Designing a minibinder against a BrnT family toxin

This site on a BrnT family toxin poses a mixed chemical problem. A strand offers backbone groups that can hydrogen bond, while a neighbouring helix sets greasy side chains among polar and charged ones. A binder must cover this uneven surface and compensate for the water it displaces.

Target sequence: MGGLDQFWQKQLVSIMGFDWNEANQTKNYFKHAVSWQEVEEIFANQPLLILPDQQHSKNEIRYYALGRTNQNKQLLIVFTIRQNLIRVISARNQNKKERQTYAKI

Starting minibinder, 92 residues: MKKKKEKRLNLNFTLPDADGKYVKAKINRFSRQDGDNVITKIIVIFGDEEYEYRYRVNIDTGEVEVLKLPDGLEPPSDESLRREADVLLSAQ

Backbone model:
């Protein structure tokens, strides 16, 4: 197992749930018509492509996720892992380039 | 109440490997109160390999015992495992 694979395995083992507060729970609904329930569906459906954002990582690594809801709404999610919880930073519909990337996986 | 406290979490991922190809990963996480302990079982499927972690946290002392750990891998920190146990116990 290479260094990248060990990184992912360590991160995946740490996740025990989601970190919602009122601000991040409703923000994406008002801004992008994306509910927190739809965001959680992304993590239960396949495929869910996750890429680390090393360019913006300081003390916490951000991740970009391309996935789909139960109703096949295609989303981009930005999240981090903090205290073993998925903390969603933003969620919106995929743009054309992102949908093209998602279709290839 | 007769129900034992328990929690399940199932997550699916598609991750890039070092060669830019994609590998599927799944996490099946289960924790359950068993008397004075919380037992946590984690199944990680990474590609076509499967890994099992199993831990016990004593509710009164916070002592962590590793029951199963895949060869060559490190366990989660004791603090994170205690935090998970606390979340399970406070959910009711």
């Amino acid at each position: 197992m290479g260094g990248l694979d060990q990184f992912w395995q360590k991160q995946l083992v740490s996740i025990m749930g989601f970190d919602w507060n009122e601000a991040n729970q409703t923000k994406n609904y008002f801004k992008h018509a994306v509910s927190w329930q739809e965001v959680e569906e992304i993590f239960a459906n396949q495929p869910l492509l996750i890429l680390p954002d090393q360019q913006h990582s300081k003390n916490e690594i951000r991740y970009y996720a391309l996935g789909r809801t139960n109703q096949n709404k295609q989303l981009l999610i930005v999240f981090t892992i903090r205290q073993n919880l998925i903390r969603v930073i933003s969620a919106r519909n995929q743009n054309k380039k992102e949908r093209q990337t998602y279709a290839k996986i | 109440m007769k129900k034992k406290k328990e929690k399940r979490l199932n997550l699916n991922f598609t991750l890039p490997d070092a060669d830019g190809k994609y590998v599927k990963a799944k996490i099946n996480r289960f924790s359950r109160q068993d008397g004075d302990n919380v037992i946590t079982k984690i199944i990680v499927i990474f590609g076509d390999e499967e890994y099992e972690y199993r831990y016990r946290v004593n509710i009164d002392t916070g002592e962590v015992e590793v029951l199963k750990l895949p060869d060559g891998l490190e366990p989660p920190s004791d603090e994170s495992l205690r935090r998970e146990a606390d979340v399970l116990l406070s959910a009711q």

At the start, the binder's first strand pairs with the target backbone at Leu48 and Ile50. Its other strands reach the target helix around Leu12 and Val13, and its own helix meets target Met16. All structures and binding effects here come from computation, not experiment. Each variant is made from the running best and compared with it, and its mutations are carried forward only if predicted binding improves.

What happens when R29F, in the binder's second strand, is combined with F46R, in its third?

Result: The variant is expected to be a weaker binder. Binder Arg46 gains a salt bridge to target Asp5, but Phe29 cannot replace arginine's hydrogen bonds to the backbone of target Val13 and Ile15. The binder also shifts position, and neither mutation can be blamed alone.

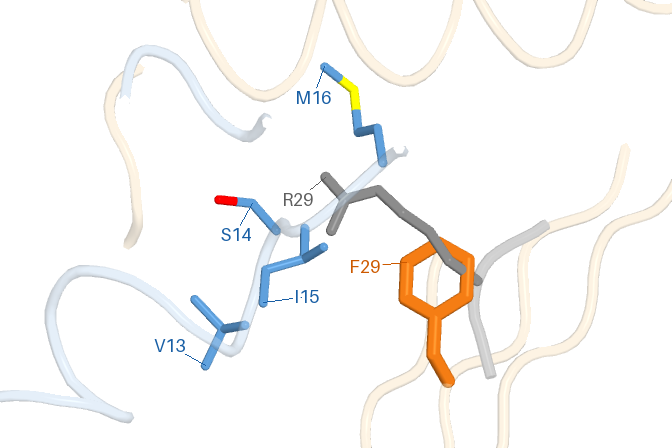
R29F beside target Val13, Ile15 and Met16, with the old side chain gray, the new one orange and target residues blue. In every panel, a dashed line is a polar contact in that particular model; some don't hold up in repeat predictions, and the text doesn't count them.

What does a more polar ring, F46H, do?

Result: Predicted binding is about the same. Phenylalanine rests against target Asp5, whereas histidine only grazes it, suggesting that this contact matters little in the starting design.

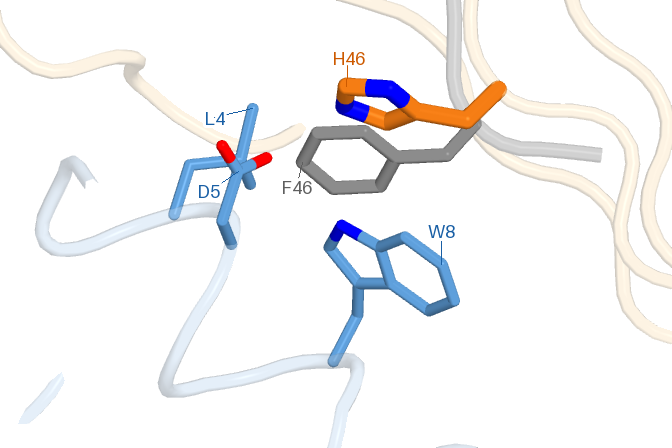
F46H near target Leu4, Asp5 and Trp8.

How does L9F, in the first strand, fare?

Result: A stronger binder is expected, and this becomes the running best. The ring keeps leucine's contacts with target Ile15 and Met16 and extends to Gly17. Broader coverage of this loop may explain the gain, although the binder also shifts, trading contacts elsewhere.

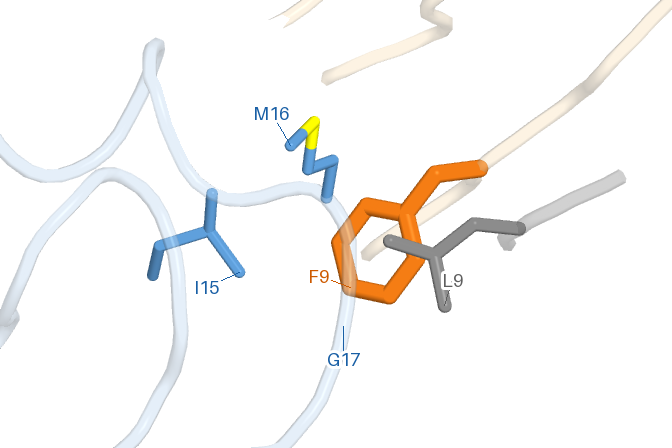
L9F with target Ile15, Met16 and Gly17.

What follows from V44T, which adds a hydroxyl to the third strand?

Result: The variant is expected to bind about as well. Valine touches target Leu4 and Val13, while threonine finds no lasting partner, so those contacts seem dispensable here.

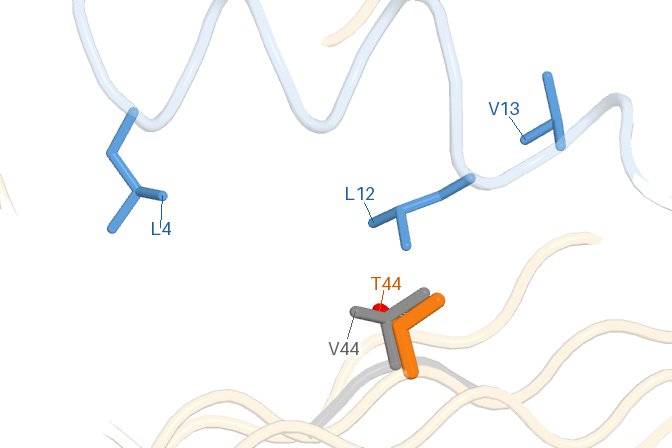
V44T near target Leu4, Leu12 and Val13.

How does the first strand respond to P16F?

Result: This is expected to be a weaker binder. Proline lies against target Trp8 and Leu51, but phenylalanine retains only Leu51. Proline's compact ring and restricted backbone probably suit this spot between the target's helix and strand.

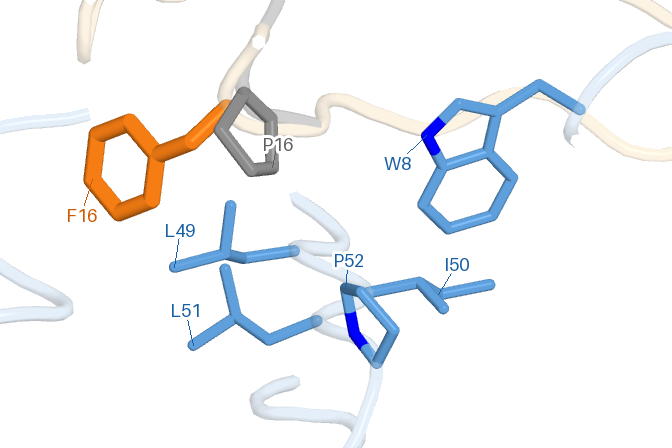
P16F with target Trp8, Ile50 and Leu51.

What about a longer side chain in a binder loop, A18M?

Result: No real change in binding is predicted. Alanine brushes target Met1 and Gln6, and methionine settles against Asp5 and Gln6. A flexible, greasy chain may earn little against such polar partners.

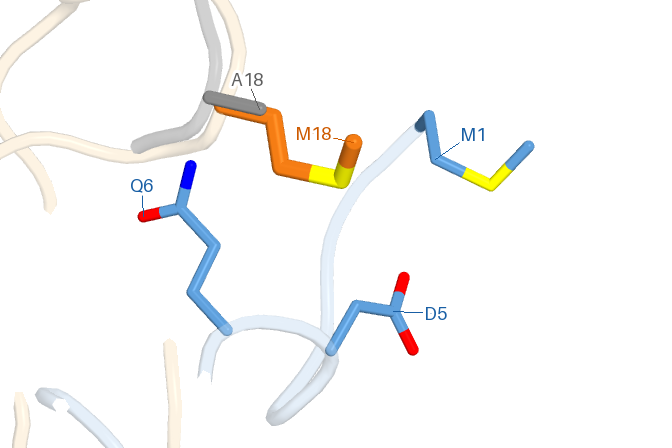
A18M near target Met1, Asp5 and Gln6.

Does removing a first-strand charge with D17T matter?

Result: The expected binding is essentially unchanged. Aspartate scarcely reaches target Gln9, and threonine makes no persistent contact, so neither appears to offer much.

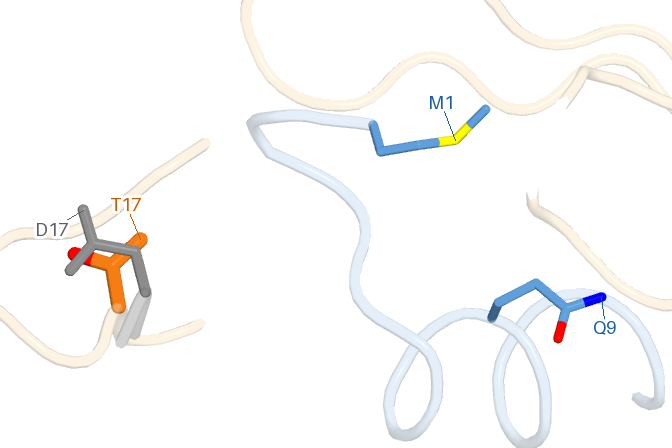
D17T with target Met1 and Gln9.

And reversing that charge with D17R?

Result: The variant is expected to be a stronger binder, and D17R joins L9F in the running best. Arginine forms a salt bridge with target Asp5, and binder Pro16 gains a backbone hydrogen bond to target Trp8. Since threonine made no difference, the benefit probably comes from adding a long, positive side chain more than from removing the acid.

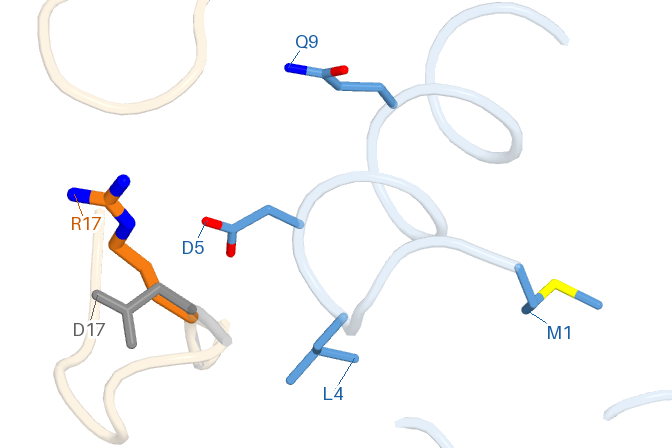
D17R near target Leu4, Asp5 and Gln9.

What do N12E and T14I do together in the first strand?

Result: They are expected to give a stronger binder, and both enter the running best. Binder Ile14 preserves the backbone pairing and the contact with target Leu49, while also reaching Ile105. Binder Glu12 leans on target Gln46, where asparagine made a backbone hydrogen bond. Extra hydrophobic contact is a plausible cause, but the mutations' effects cannot be separated.

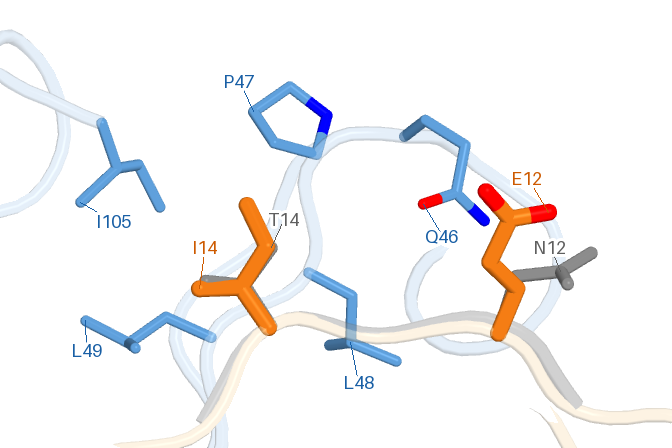
T14I and N12E with target Gln46, Leu49 and Ile105.

What if two aromatic residues trade identities, through F46Y and Y51F?

Result: A weaker binder is expected. Binder Phe46 now sits against target Asp5, Trp8 and Leu12, which tyrosine only skims. In the binder's fourth strand, Phe51 lacks the hydroxyl that bonded to target Gln9. Either loss could contribute.

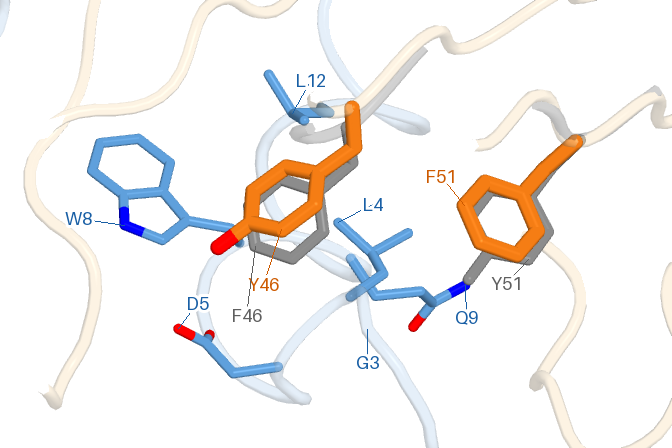
F46Y and Y51F near target Asp5, Trp8, Gln9 and Leu12.

How does R29M, long but uncharged, compare?

Result: It is expected to make a weaker binder. Methionine still touches target Met16 but cannot donate hydrogen bonds to the backbone of Val13 and Ile15. Phenylalanine shares that limitation, which suggests that arginine's polar tip matters.

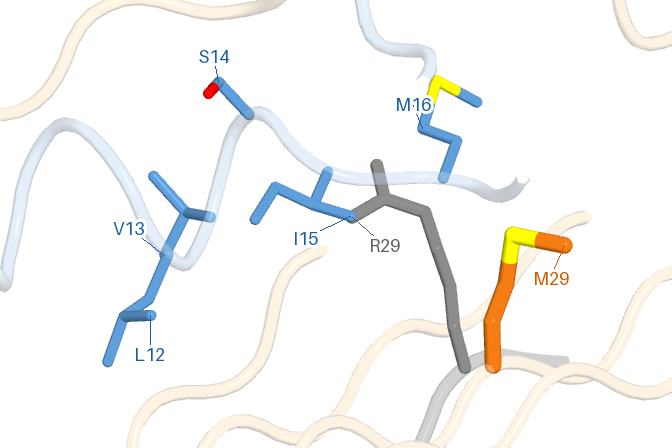
R29M beside target Val13, Ile15 and Met16.

What comes of pairing I42F, in the third strand, with E79Y, in the helix?

Result: The pair is expected to yield a weaker binder. Phenylalanine meets target Val13 more fully than isoleucine does, while binder position 79 has no stable target contact before or after. The contacts do not explain the decline.

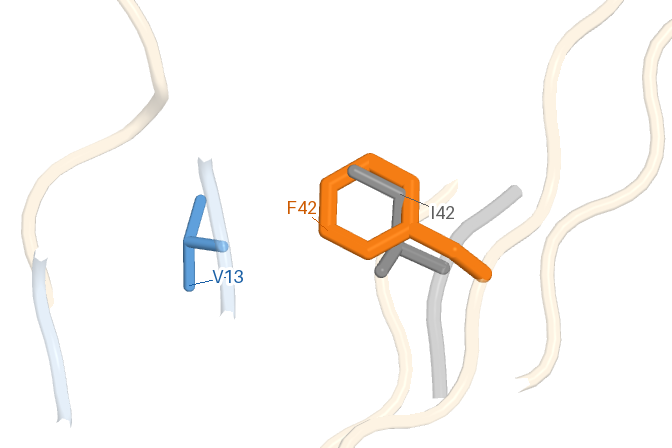
I42F with target Val13.

What is the effect of I27M in the second strand?

Result: The expectation is a weaker binder. Isoleucine spans target Leu12 and Ile15, whereas methionine holds only Leu12. The stiffer, branched side chain may fit this hydrophobic patch better.

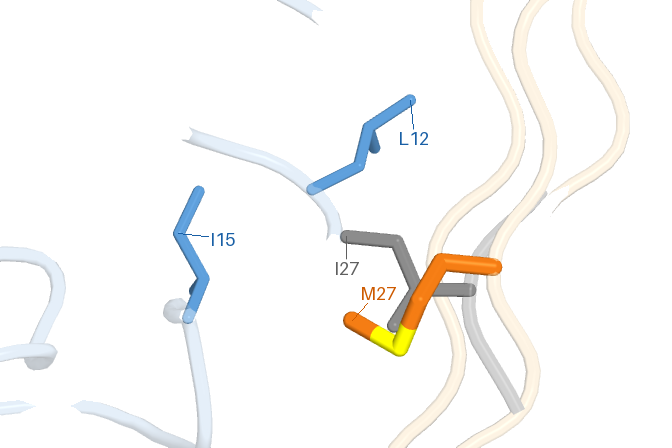
I27M beside target Leu12 and Ile15.

How do two glutamines, V44Q and R83Q, affect the interface?

Result: This variant is expected to be a much weaker binder. Binder Gln44 exchanges contact with target Leu12 for Gln9 and Val13, hydrogen bonding to the Gln9 backbone. In the binder's helix, losing Arg83 removes contact with target Met16 and a hydrogen bond to Asn84. The new contacts apparently cannot compensate, though each mutation's share is unknown.

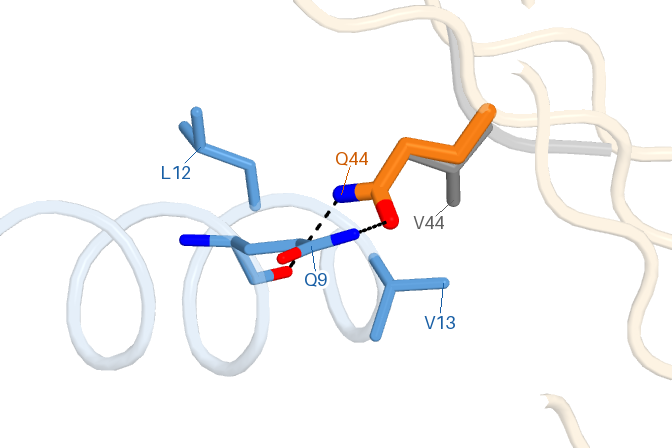
V44Q near target Gln9, Leu12 and Val13.

What happens when F46M swaps a ring for a flexible chain?

Result: A much weaker binder is expected. Methionine keeps target Asp5 but loses Trp8 and Leu12. Histidine was tolerated earlier, perhaps because it is also a flat ring, or because binder Phe46 had not yet engaged those hydrophobic residues.

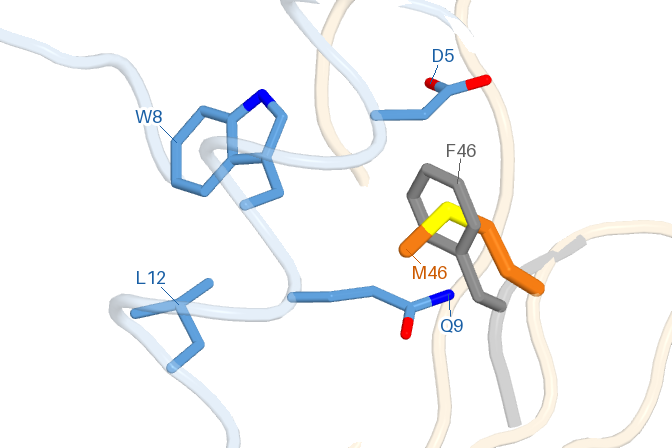
F46M with target Asp5, Trp8 and Leu12.

What about F46Y alongside the loop mutation P76L?

Result: Together they are expected to make a weaker binder. Leucine keeps proline's contact with target Val13 and adds Ser14, but tyrosine loses target Trp8 and Leu12. Both variants containing F46Y decline, which casts suspicion on the hydroxyl without isolating it.

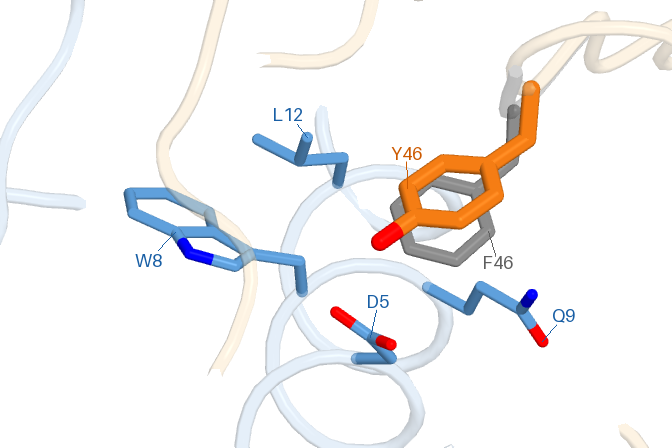
F46Y near target Asp5, Trp8 and Leu12.

How does the second strand take a smaller residue, Y22A?

Result: The design is expected to be a far weaker binder. Tyrosine covers target Leu49 and Ile105, which alanine cannot reach. Uncovering that hydrophobic surface is a likely cost, and binder Pro16 also loses its hold on target Trp8.

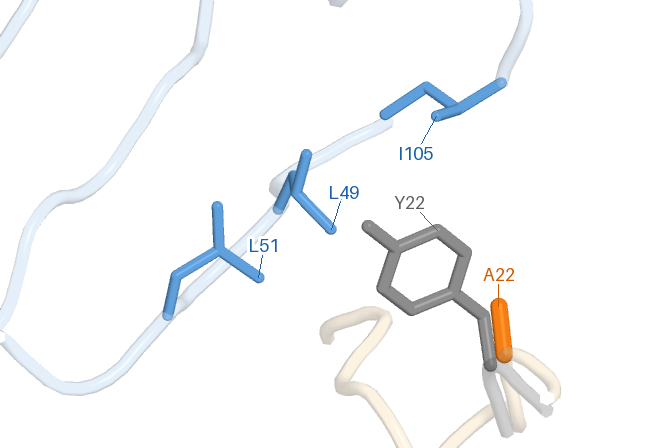
Y22A beside target Leu49, Leu51 and Ile105.

What does R17D do in the present background?

Result: Restoring aspartate is expected to give a much weaker binder. The salt bridge to target Asp5 disappears, along with backbone hydrogen bonds from binder Pro16 and Ala18 to the target. Arginine may therefore help anchor this whole segment.

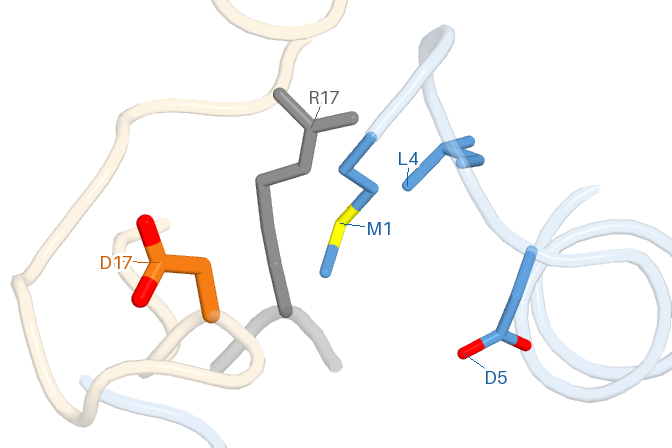
R17D with target Met1, Leu4 and Asp5.

What follows when F13Y adds a hydroxyl in the first strand?

Result: A far weaker binder is expected. The ring still contacts target Leu12, Leu48 and Ile50, but the binder shifts and its Arg17 salt bridge breaks. A hydroxyl is probably costly to bury among these hydrocarbon side chains.

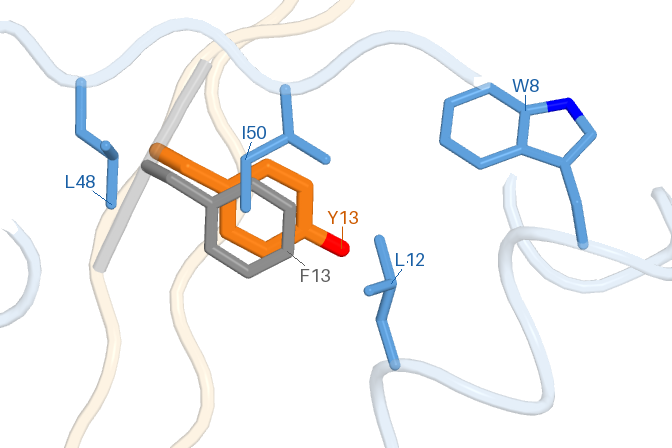
F13Y among target Trp8, Leu12, Leu48 and Ile50.

The overall best design carries L9F, N12E, T14I and D17R. It is expected to be a much stronger binder than the start, and its interface is predicted with confidence.

Final sequence: MKKKKEKRFNLEFILPRADGKYVKAKINRFSRQDGDNVITKIIVIFGDEEYEYRYRVNIDTGEVEVLKLPDGLEPPSDESLRREADVLLSAQ

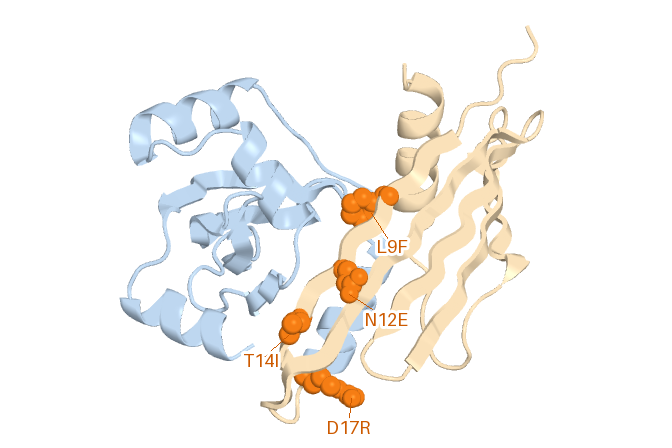
The final complex, with the target pale blue, the binder pale orange and side chains that differ from the start as orange spheres.

For this target, the predictions favor a binder strand paired with the backbone of target Leu48 and Ile50, flanked by well-fitted hydrophobic side chains. On the binder, that means Phe9 over the target's Met16 loop, Phe13 and branched Ile27 against target Leu12, compact Pro16 and aromatic Phe46 beside target Trp8, and Tyr22 over target Leu49 and Ile105. Binder Ile14, favored together with Glu12, shares that last patch.

They also favor binder arginines with specific partners: Arg17 for target Asp5, Arg29 for the backbone of target Val13 and Ile15, and, less certainly, Arg83 for target Asn84. They argue against a hydroxyl at binder position 13, an acid at 17, trimming 22 to alanine, or methionine at 27, 29 or 46.